# An antibody against a DUF2190 family protein

The binder covers a patch of strands and neighbouring loops on a DUF2190 family protein from Alphaproteobacteria. This surface mixes glycines and alanines with larger hydrophobic residues and some polar and charged ones.

Target sequence: MKNFIQEGRYLTVPAPYNVEAGDGLQVGQIFGVAAEAALSGDDVDIDTNGAYELDKAPSQAWGLGALVYWDDTNKYCTTTASGNLLIGAATAVVAGGAGDTLGSVRLNGSARANEAV

The binder is an antibody Fv, made of heavy-chain and light-chain variable domains.

Starting sequences: VH: QVQLVQSGAEVKETGESLNISCKVSGNGFLLNFFSWVRQMPGNGLEWMGRILPFIDMINYRPSFQGHVTISADKSTSTAYLQWRSLKASDTAMYYCARGQYIEEDDQMLTTGLDIWGQGTMVTVSS VL: EIVMTQSPLTLPVTPGAPASISCRSSQSVLLSEEYNLLDWYLQKPGQSPQLLIYLASKRASGVPDRFSGSGSGTDFTLKISRVEAEDVGVYYCMQNLLLIDFGQGTRLEIK

Folding the sequences together gives this model.
């Protein structure tokens, strides 16, 4: 395969806000996990693939395999589809208490989540 | 409506490979789980594994991991169950079934197996 | 893996009589203290299984209202208010919280 993506797993994007390593971030229709800390406007490498523990909407339980979306307003993952970017699926069950604010997600590896299926 | 159409019955010998298919007609291939379920003669249902084609996420029941391979072809909306080397104990009816996502209280939940294929009978002689 | 245990394993019923099938899971299948990820299926003789009940108590499309599901956590019941000849087959419960596990089945027979 010639025009291949091996380098497309990791992208360099301008940070849309201050991020720490491991934070999720969305730029347009691209979602990834910051590899390093960056200030708003600075370039940051993001991982668009793989499985990560990410911030999760509180008071929302996830079943194994639930579709996961990124809420760019609240900066967390959610199973609520409306207005949010599809980013992958849950790799473990997560409880729905107010303090259950982390979830495990396998990322979809591209901005293609919003394409016609 | 959506239908799952499975490949035809197979008669095989131990040690042979096999690939059986489950073609989805209609919508809904990418964003639903597709499970494979075994039913040995005279026995109940046994879940083997599933695939979410959208991201090629595959879950196996541990007892089947390594013995079978589950895959999907997005371009043909077809899920597959494959053996590299059949055993006599693989003689069974094999169903594919769709696990649909449903929305409850603004959450997308996985639900039960709402659409089933017609089954593929596999007979393995020793 | 969640062990799903059904009782009885065979259930002879007179036409028109009620029937009740029990399903017990080795651990809770309750998500968010709200959603019991527990299904019921019927496999009629010579046919593929069909979904009857999902989320413990919701009837699938086209399922007659004589079928009802109840229970929570680890204990679930499928009831048929008046058994008809077409209800003959094997009934399975299934959990859908941690992957998928079926019960061993309950064969409903008309006597």

Numbering runs sequentially along each chain, without an antibody scheme. All structures and binding outcomes here are computed predictions, not measurements. Each mutant is compared with the parent, meaning the best design so far.

## The heavy-chain CDR3 and light-chain CDR1

After changing heavy-chain glutamine 100 to glutamate and glutamine 107 to glycine, does the binder hold the target more or less avidly? More avidly, the prediction says, and this mutant becomes the parent. Position 100 has no steady contact either way, and Gly107, like the glutamine, only grazes target Gln60, Ala61 and Thr79. However, heavy-chain Asp106 gains a backbone-to-backbone hydrogen bond with target Ala61, and heavy-chain Met108 bonds likewise with target Ala61 and Gly63. Glycine's flexibility may let the loop settle, though neither edit is tested alone.

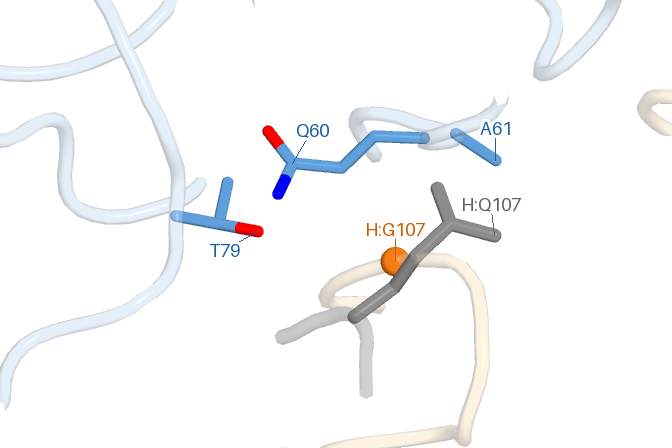
Heavy-chain glutamine 107 to glycine, with the old residue in gray laid onto the new pose, the new one in orange, and target Gln60, Ala61 and Thr79 in blue. Here and below, any dashes link polar atoms that lie close in one sampled model; the text counts only contacts that most of the models share.

Would changing heavy-chain methionine 108 to isoleucine give a better binder? No, a far worse one is predicted, so the parent stays. Methionine lies against target Ala66, Leu67 and Thr79, while isoleucine keeps only Thr79 of these. The backbone bond to target Gly63 survives, but that to Ala61 goes. Both side chains are hydrophobic, so the shorter, branched shape is the likely problem.

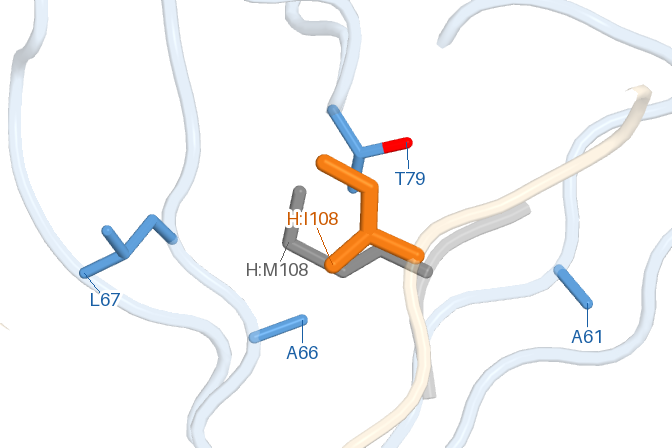
Heavy-chain methionine 108 to isoleucine, with target Ala61, Ala66, Leu67 and Thr79.

Is the light-chain glutamate 34 to aspartate mutant a weaker or stronger partner for the target? Apparently neither: predicted binding is about the same, and the parent is kept. The edit preserves the charge, and neither residue makes steady contact with the target.

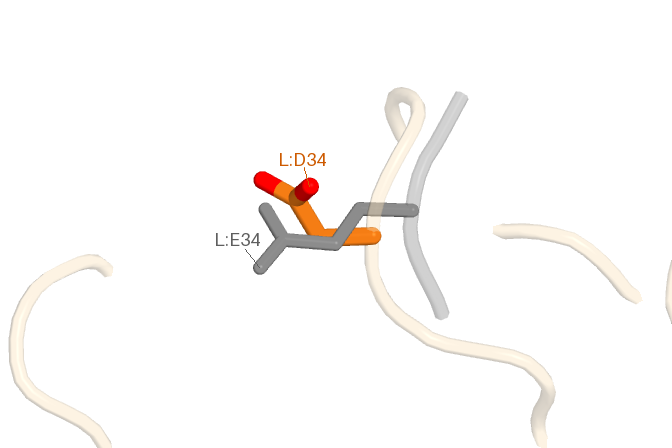
Light-chain glutamate 34 to aspartate, with no target residue close enough to draw.

True or false: heavy-chain tyrosine 101 to asparagine, with light-chain glutamate 34 to aspartate, weakens binding? False; predicted binding barely shifts, and the parent stays. Tyr101 hydrogen-bonds to the backbone of target Gly65 and rests against Gly65, Ala66 and Leu67, whereas asparagine only brushes Gly65 and Leu67. Light-chain position 34 still has no steady contact. Heavy-chain Leu31 newly meets target Ala116, which may offset the loss.

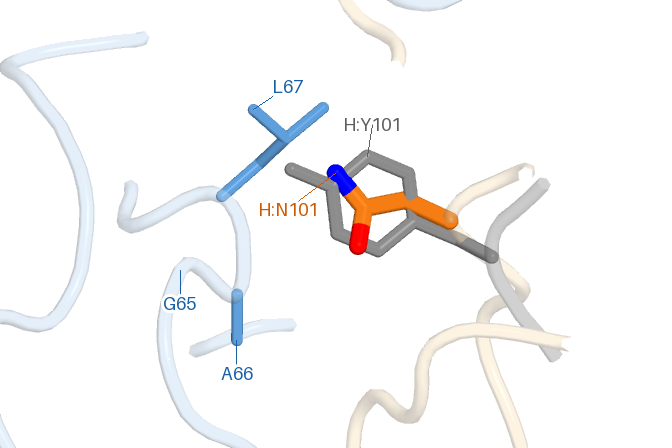
Heavy-chain tyrosine 101 to asparagine, with target Gly65, Ala66 and Leu67.

## Across the heavy-chain loops

Are heavy-chain aspartate 56 to glutamine and aspartate 106 to phenylalanine likely to hurt the interaction? Yes, predicted binding is far worse, and both are dropped. Position 56 still skims target Arg106, and position 106 keeps its backbone bond with target Ala61, so the contacts do not explain the result. Both edits remove negative charge, which may matter at longer range.

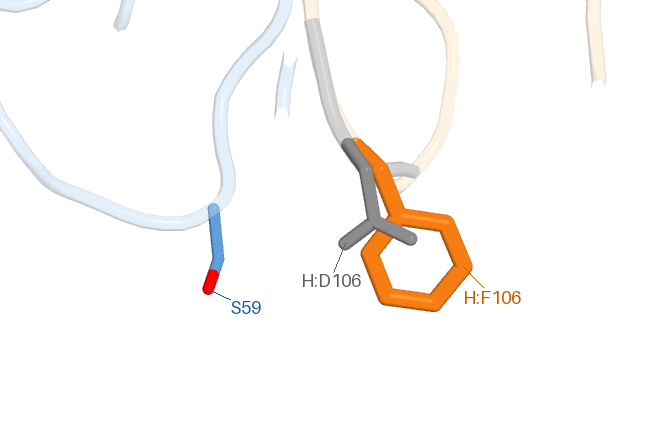
Heavy-chain aspartate 106 to phenylalanine, with target Ser59.

After heavy-chain leucine 52 to valine and methionine 108 to isoleucine, is binding more or less avid? Far less avid, by prediction, so the parent stands. In the parent, Leu52 lightly touches target Gly65, Leu67 and Ala89, and Met108 lies across target Ala66, Leu67 and Thr79. The mutant cannot be placed reliably on the target, so its contacts are unknown. Isoleucine 108 is unfavorable alone and could account for the decline, leaving valine's share unclear.

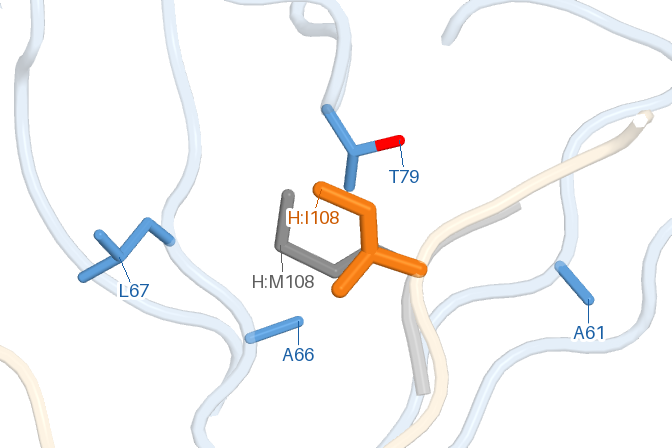
Heavy-chain methionine 108 to isoleucine, with target Ala61, Ala66, Leu67 and Thr79.

Would ordering heavy-chain isoleucine 55 to threonine with tyrosine 101 to phenylalanine get you a better binder? No, a far worse one is expected, and neither edit is kept. Thr55 retains the backbone hydrogen bond to target Arg106 and contact with Asn108, but trades packing against Arg106 for Gly88. Phe101 keeps the ring's contacts but lacks the hydroxyl to bond with target Gly65. Asparagine also gives up that bond without evident cost, so suspicion falls on the smaller, more polar Thr55, though it is not tested alone.

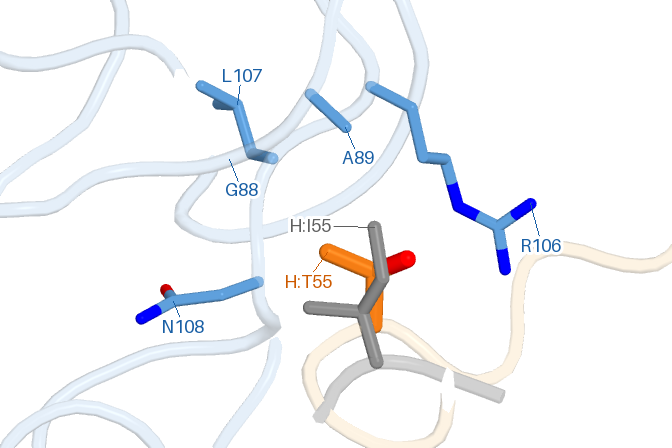
Heavy-chain isoleucine 55 to threonine, with target Gly88, Ala89, Arg106, Leu107 and Asn108.

Do heavy-chain phenylalanine 33 to valine and leucine 109 to phenylalanine make a weaker or stronger partner? Weaker, as modelled, and the parent remains. The Phe33 ring covers target Gly65, while valine makes no steady contact. Position 109 merely grazes target Gly63 with either residue. Heavy-chain Arg50 and Ile55 gain contacts with target Leu64 and Ala89, respectively, without rescuing the mutant. Glycine leaves its backbone open to a flat ring, so losing that ring is a plausible, unproven cause.

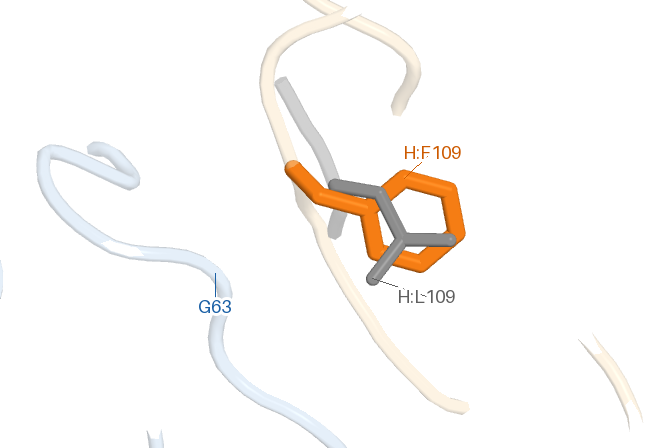
Heavy-chain leucine 109 to phenylalanine, with target Gly63.

True or false: heavy-chain aspartate 105 to glycine makes a weaker binder? True, it is predicted to be weaker and is set aside. Neither residue contacts the target steadily, but the surroundings shift. The backbone of heavy-chain Asp106 exchanges its bond with target Ala61 for bonds to Gln60 and Thr79. Heavy-chain Thr110 gains a bond to the backbone of target Leu64, and light-chain Leu31 loses contact with target Ala61. Added flexibility or lost charge may leave the loop less well arranged.

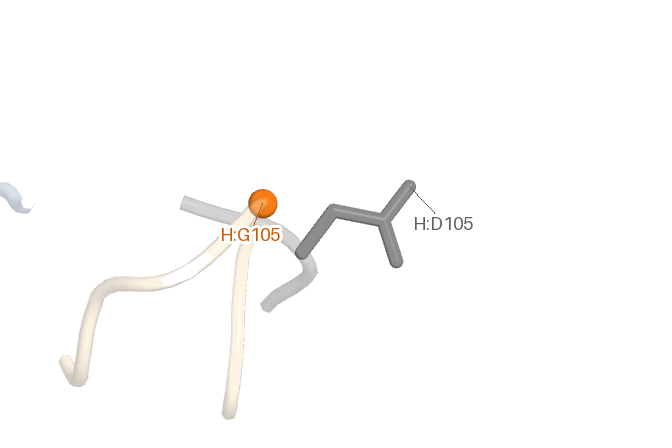
Heavy-chain aspartate 105 to glycine, with no target residue close enough to draw.

## Around target Gly65 and Leu67

Is heavy-chain tyrosine 101 to asparagine, with light-chain leucine 30 to arginine, likely to hurt the interaction? No, it is predicted to help, and this mutant becomes the parent. Asn101 keeps contact with target Leu67 but gives up tyrosine's hold on Gly65 and Ala66. Heavy-chain Leu31 now meets target Leu86, and heavy-chain Glu103 bonds to the backbone of target Ala81, while light-chain Ser32 loses a bond to the backbone of target Gly96.

The earlier Asn101 mutant is neutral, which suggests that light-chain Arg30 contributes, by itself or together with asparagine. Its effect is probably indirect, since neither leucine nor arginine there touches the target steadily.

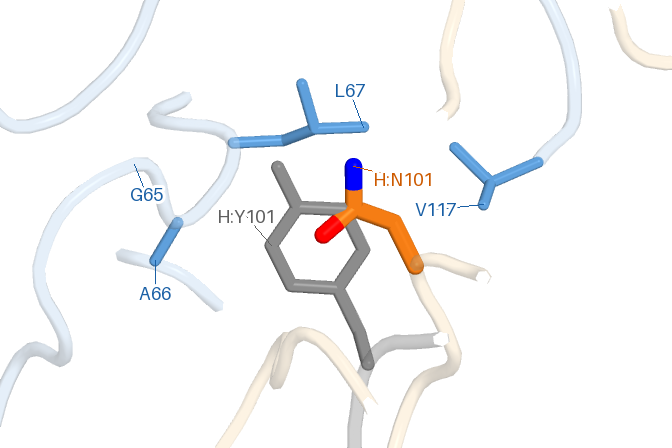
Heavy-chain tyrosine 101 to asparagine, with target Gly65, Ala66, Leu67 and Val117.

After heavy-chain leucine 52 to phenylalanine and glutamate 103 to glycine, does the antibody bind more or less avidly? Less avidly, the model suggests, so the parent is retained. Phe52 turns light touches on target Gly65 and Ala89 into close packing, but Gly103 loses the bond to target Ala81 and only skims Thr79. Heavy-chain Met57, Asn101 and Gly107 gain interactions, while heavy-chain Leu31 leaves target Leu86, and heavy-chain Arg50 and Ile55 lose hydrogen bonds to target Leu64 and Arg106. Either the larger ring or the missing glutamate could disturb the fit.

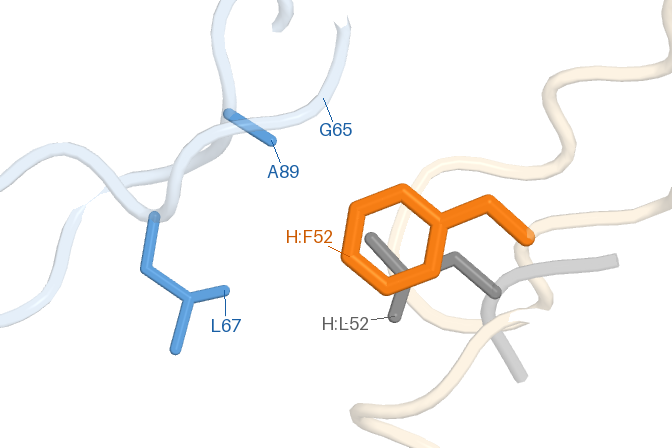
Heavy-chain leucine 52 to phenylalanine, with target Gly65, Leu67 and Ala89.

Would heavy-chain methionine 108 to isoleucine give a better binder in this parent? No, the prediction is a worse binder, and methionine stays. Here Met108 lies against target Leu67, Tyr69 and Thr79. Isoleucine keeps the backbone bond with target Thr79 but packs against Tyr69 alone, and heavy-chain Asp106 gains a backbone bond to target Gln60. Contact with target Leu67 again disappears, suggesting that reach matters.

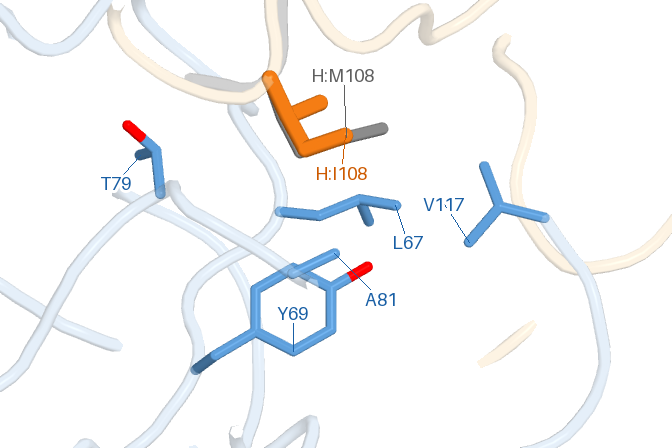
Heavy-chain methionine 108 to isoleucine, with target Leu67, Tyr69, Thr79, Ala81 and Val117.

Is the heavy-chain asparagine 101 to glycine mutant a weaker or stronger partner? Weaker, it appears from the prediction, and it is not kept. Removing the side chain ends its contact with target Leu67, and heavy-chain Arg50 loses its bond to the backbone of target Leu64. Position 101 seems to benefit from a side chain, although it need not be aromatic.

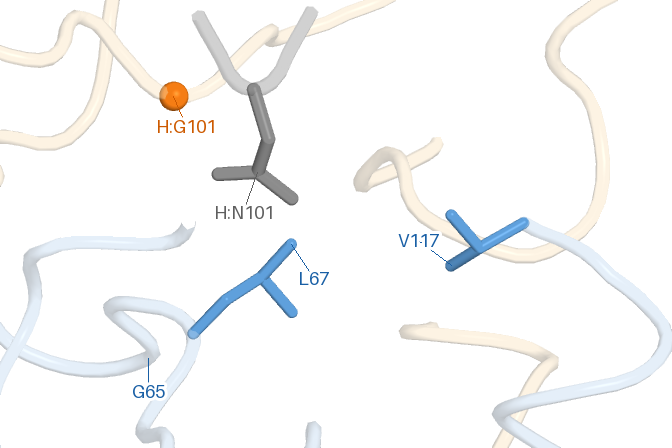
Heavy-chain asparagine 101 to glycine, with target Gly65, Leu67 and Val117.

True or false: heavy-chain phenylalanine 33 to tryptophan weakens binding? False, predicted binding strengthens, and this mutant becomes the parent. Tryptophan still covers target Gly65 and adds a hydrogen bond to its backbone, while heavy-chain Met57 gains contact with target Thr91. The likely advantage is that the indole offers both a flat face and an NH donor, which phenylalanine lacks.

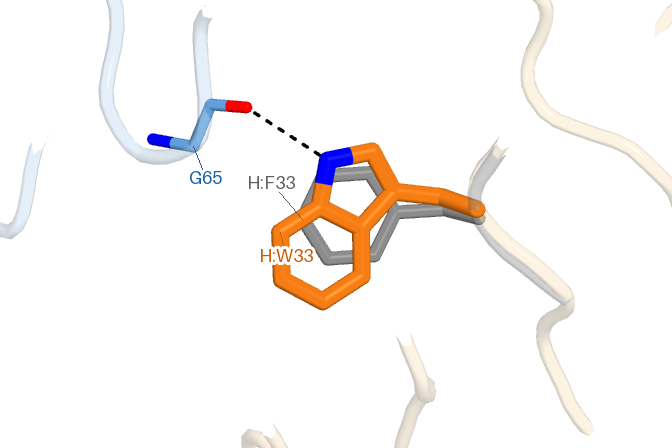
Heavy-chain phenylalanine 33 to tryptophan, with target Gly65.

Could heavy-chain methionine 108 to phenylalanine, with light-chain leucine 97 to valine, hurt the interaction? Yes, it is predicted to hurt greatly, so the parent stays. Phe108 rests against target Ala66 and Thr79, losing methionine's contacts with Leu67 and Tyr69 and the backbone bond with Thr79. Light-chain Leu97 sits against target Val93, whereas the shorter valine only brushes Val93 and Leu64. Both edits appear to loosen hydrophobic packing, and their shares cannot be separated.

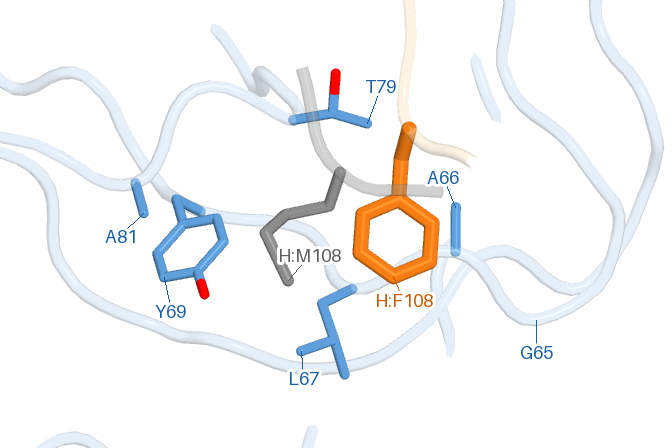
Heavy-chain methionine 108 to phenylalanine, with target residues including Ala66, Leu67, Tyr69 and Thr79.

After heavy-chain leucine 52 to arginine and aspartate 56 to glutamate, is the target held more or less avidly? Far less avidly, as computed, and neither edit is carried forward. Where leucine touches lightly, Arg52 bonds to the backbone of target Gly65 and leans on Leu67. Position 56 still only skims target Arg106. New contacts form with target Ala61 and Glu115, but heavy-chain Trp33 and Arg50 lose their bonds to target Gly65 and Leu64, and heavy-chain Met108 leaves target Leu67. Arginine may compete with its neighbours, although glutamate's role is not isolated.

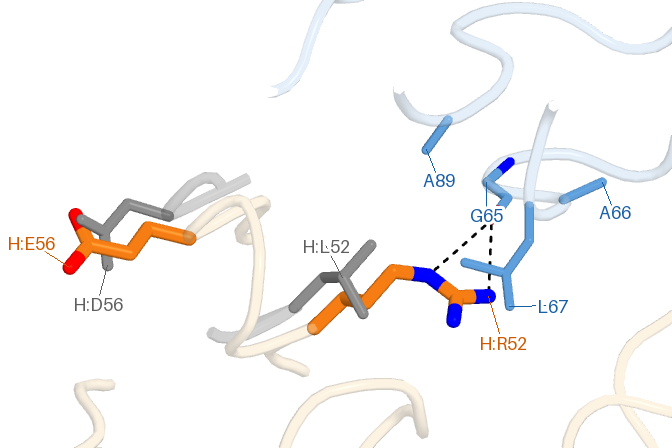
Heavy-chain leucine 52 to arginine and aspartate 56 to glutamate, with target Gly65, Ala66, Leu67 and Ala89.

## The whole interface

The best design carries heavy-chain phenylalanine 33 to tryptophan, glutamine 100 to glutamate, tyrosine 101 to asparagine and glutamine 107 to glycine, plus light-chain leucine 30 to arginine. It is predicted to bind far better than the starting design, with moderate confidence in the modelled interface.

Final sequences: VH: QVQLVQSGAEVKETGESLNISCKVSGNGFLLNWFSWVRQMPGNGLEWMGRILPFIDMINYRPSFQGHVTISADKSTSTAYLQWRSLKASDTAMYYCARGENIEEDDGMLTTGLDIWGQGTMVTVSS VL: EIVMTQSPLTLPVTPGAPASISCRSSQSVRLSEEYNLLDWYLQKPGQSPQLLIYLASKRASGVPDRFSGSGSGTDFTLKISRVEAEDVGVYYCMQNLLLIDFGQGTRLEIK

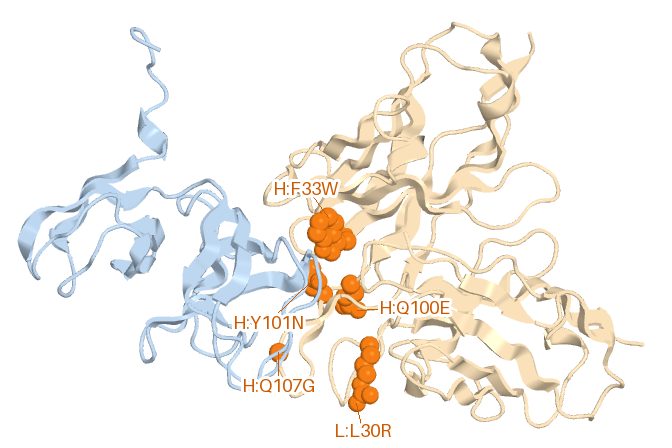
The whole final complex, with the target in pale blue, the binder in pale orange and the side chains that differ from the start as orange spheres.

The predictions favor a binder that combines hydrophobic packing with hydrogen bonds to the target's exposed backbone. The clearest preferences are on the heavy chain: an aromatic hydrogen-bond donor at 33 over target Gly65, a long, flexible methionine at 108 across target Leu67, Tyr69 and Thr79, and a side chain at 101, such as asparagine, that reaches target Leu67.

Around these, heavy-chain Leu31, Phe54, Ile55 and Met57 supply nonpolar cover for target Leu86, Gly88, Thr91, Arg106 and Asn108. Heavy-chain Arg50 and Glu103 bond to the backbones of target Leu64 and Ala81. Light-chain Leu31, Leu97 and Leu99 cover the target loop from Ala61 to Leu64, along with Val93.

The predictions disfavor isoleucine at heavy-chain 108 and glycine at heavy-chain 101 or 105, even though glycine is accommodated at 107. On the less certain evidence of paired edits, they also argue against shrinking heavy-chain 33 or 55 or light-chain 97, placing a ring at heavy-chain 108, replacing heavy-chain Leu52, or removing the acidic side chains at heavy-chain 56, 103 and 106.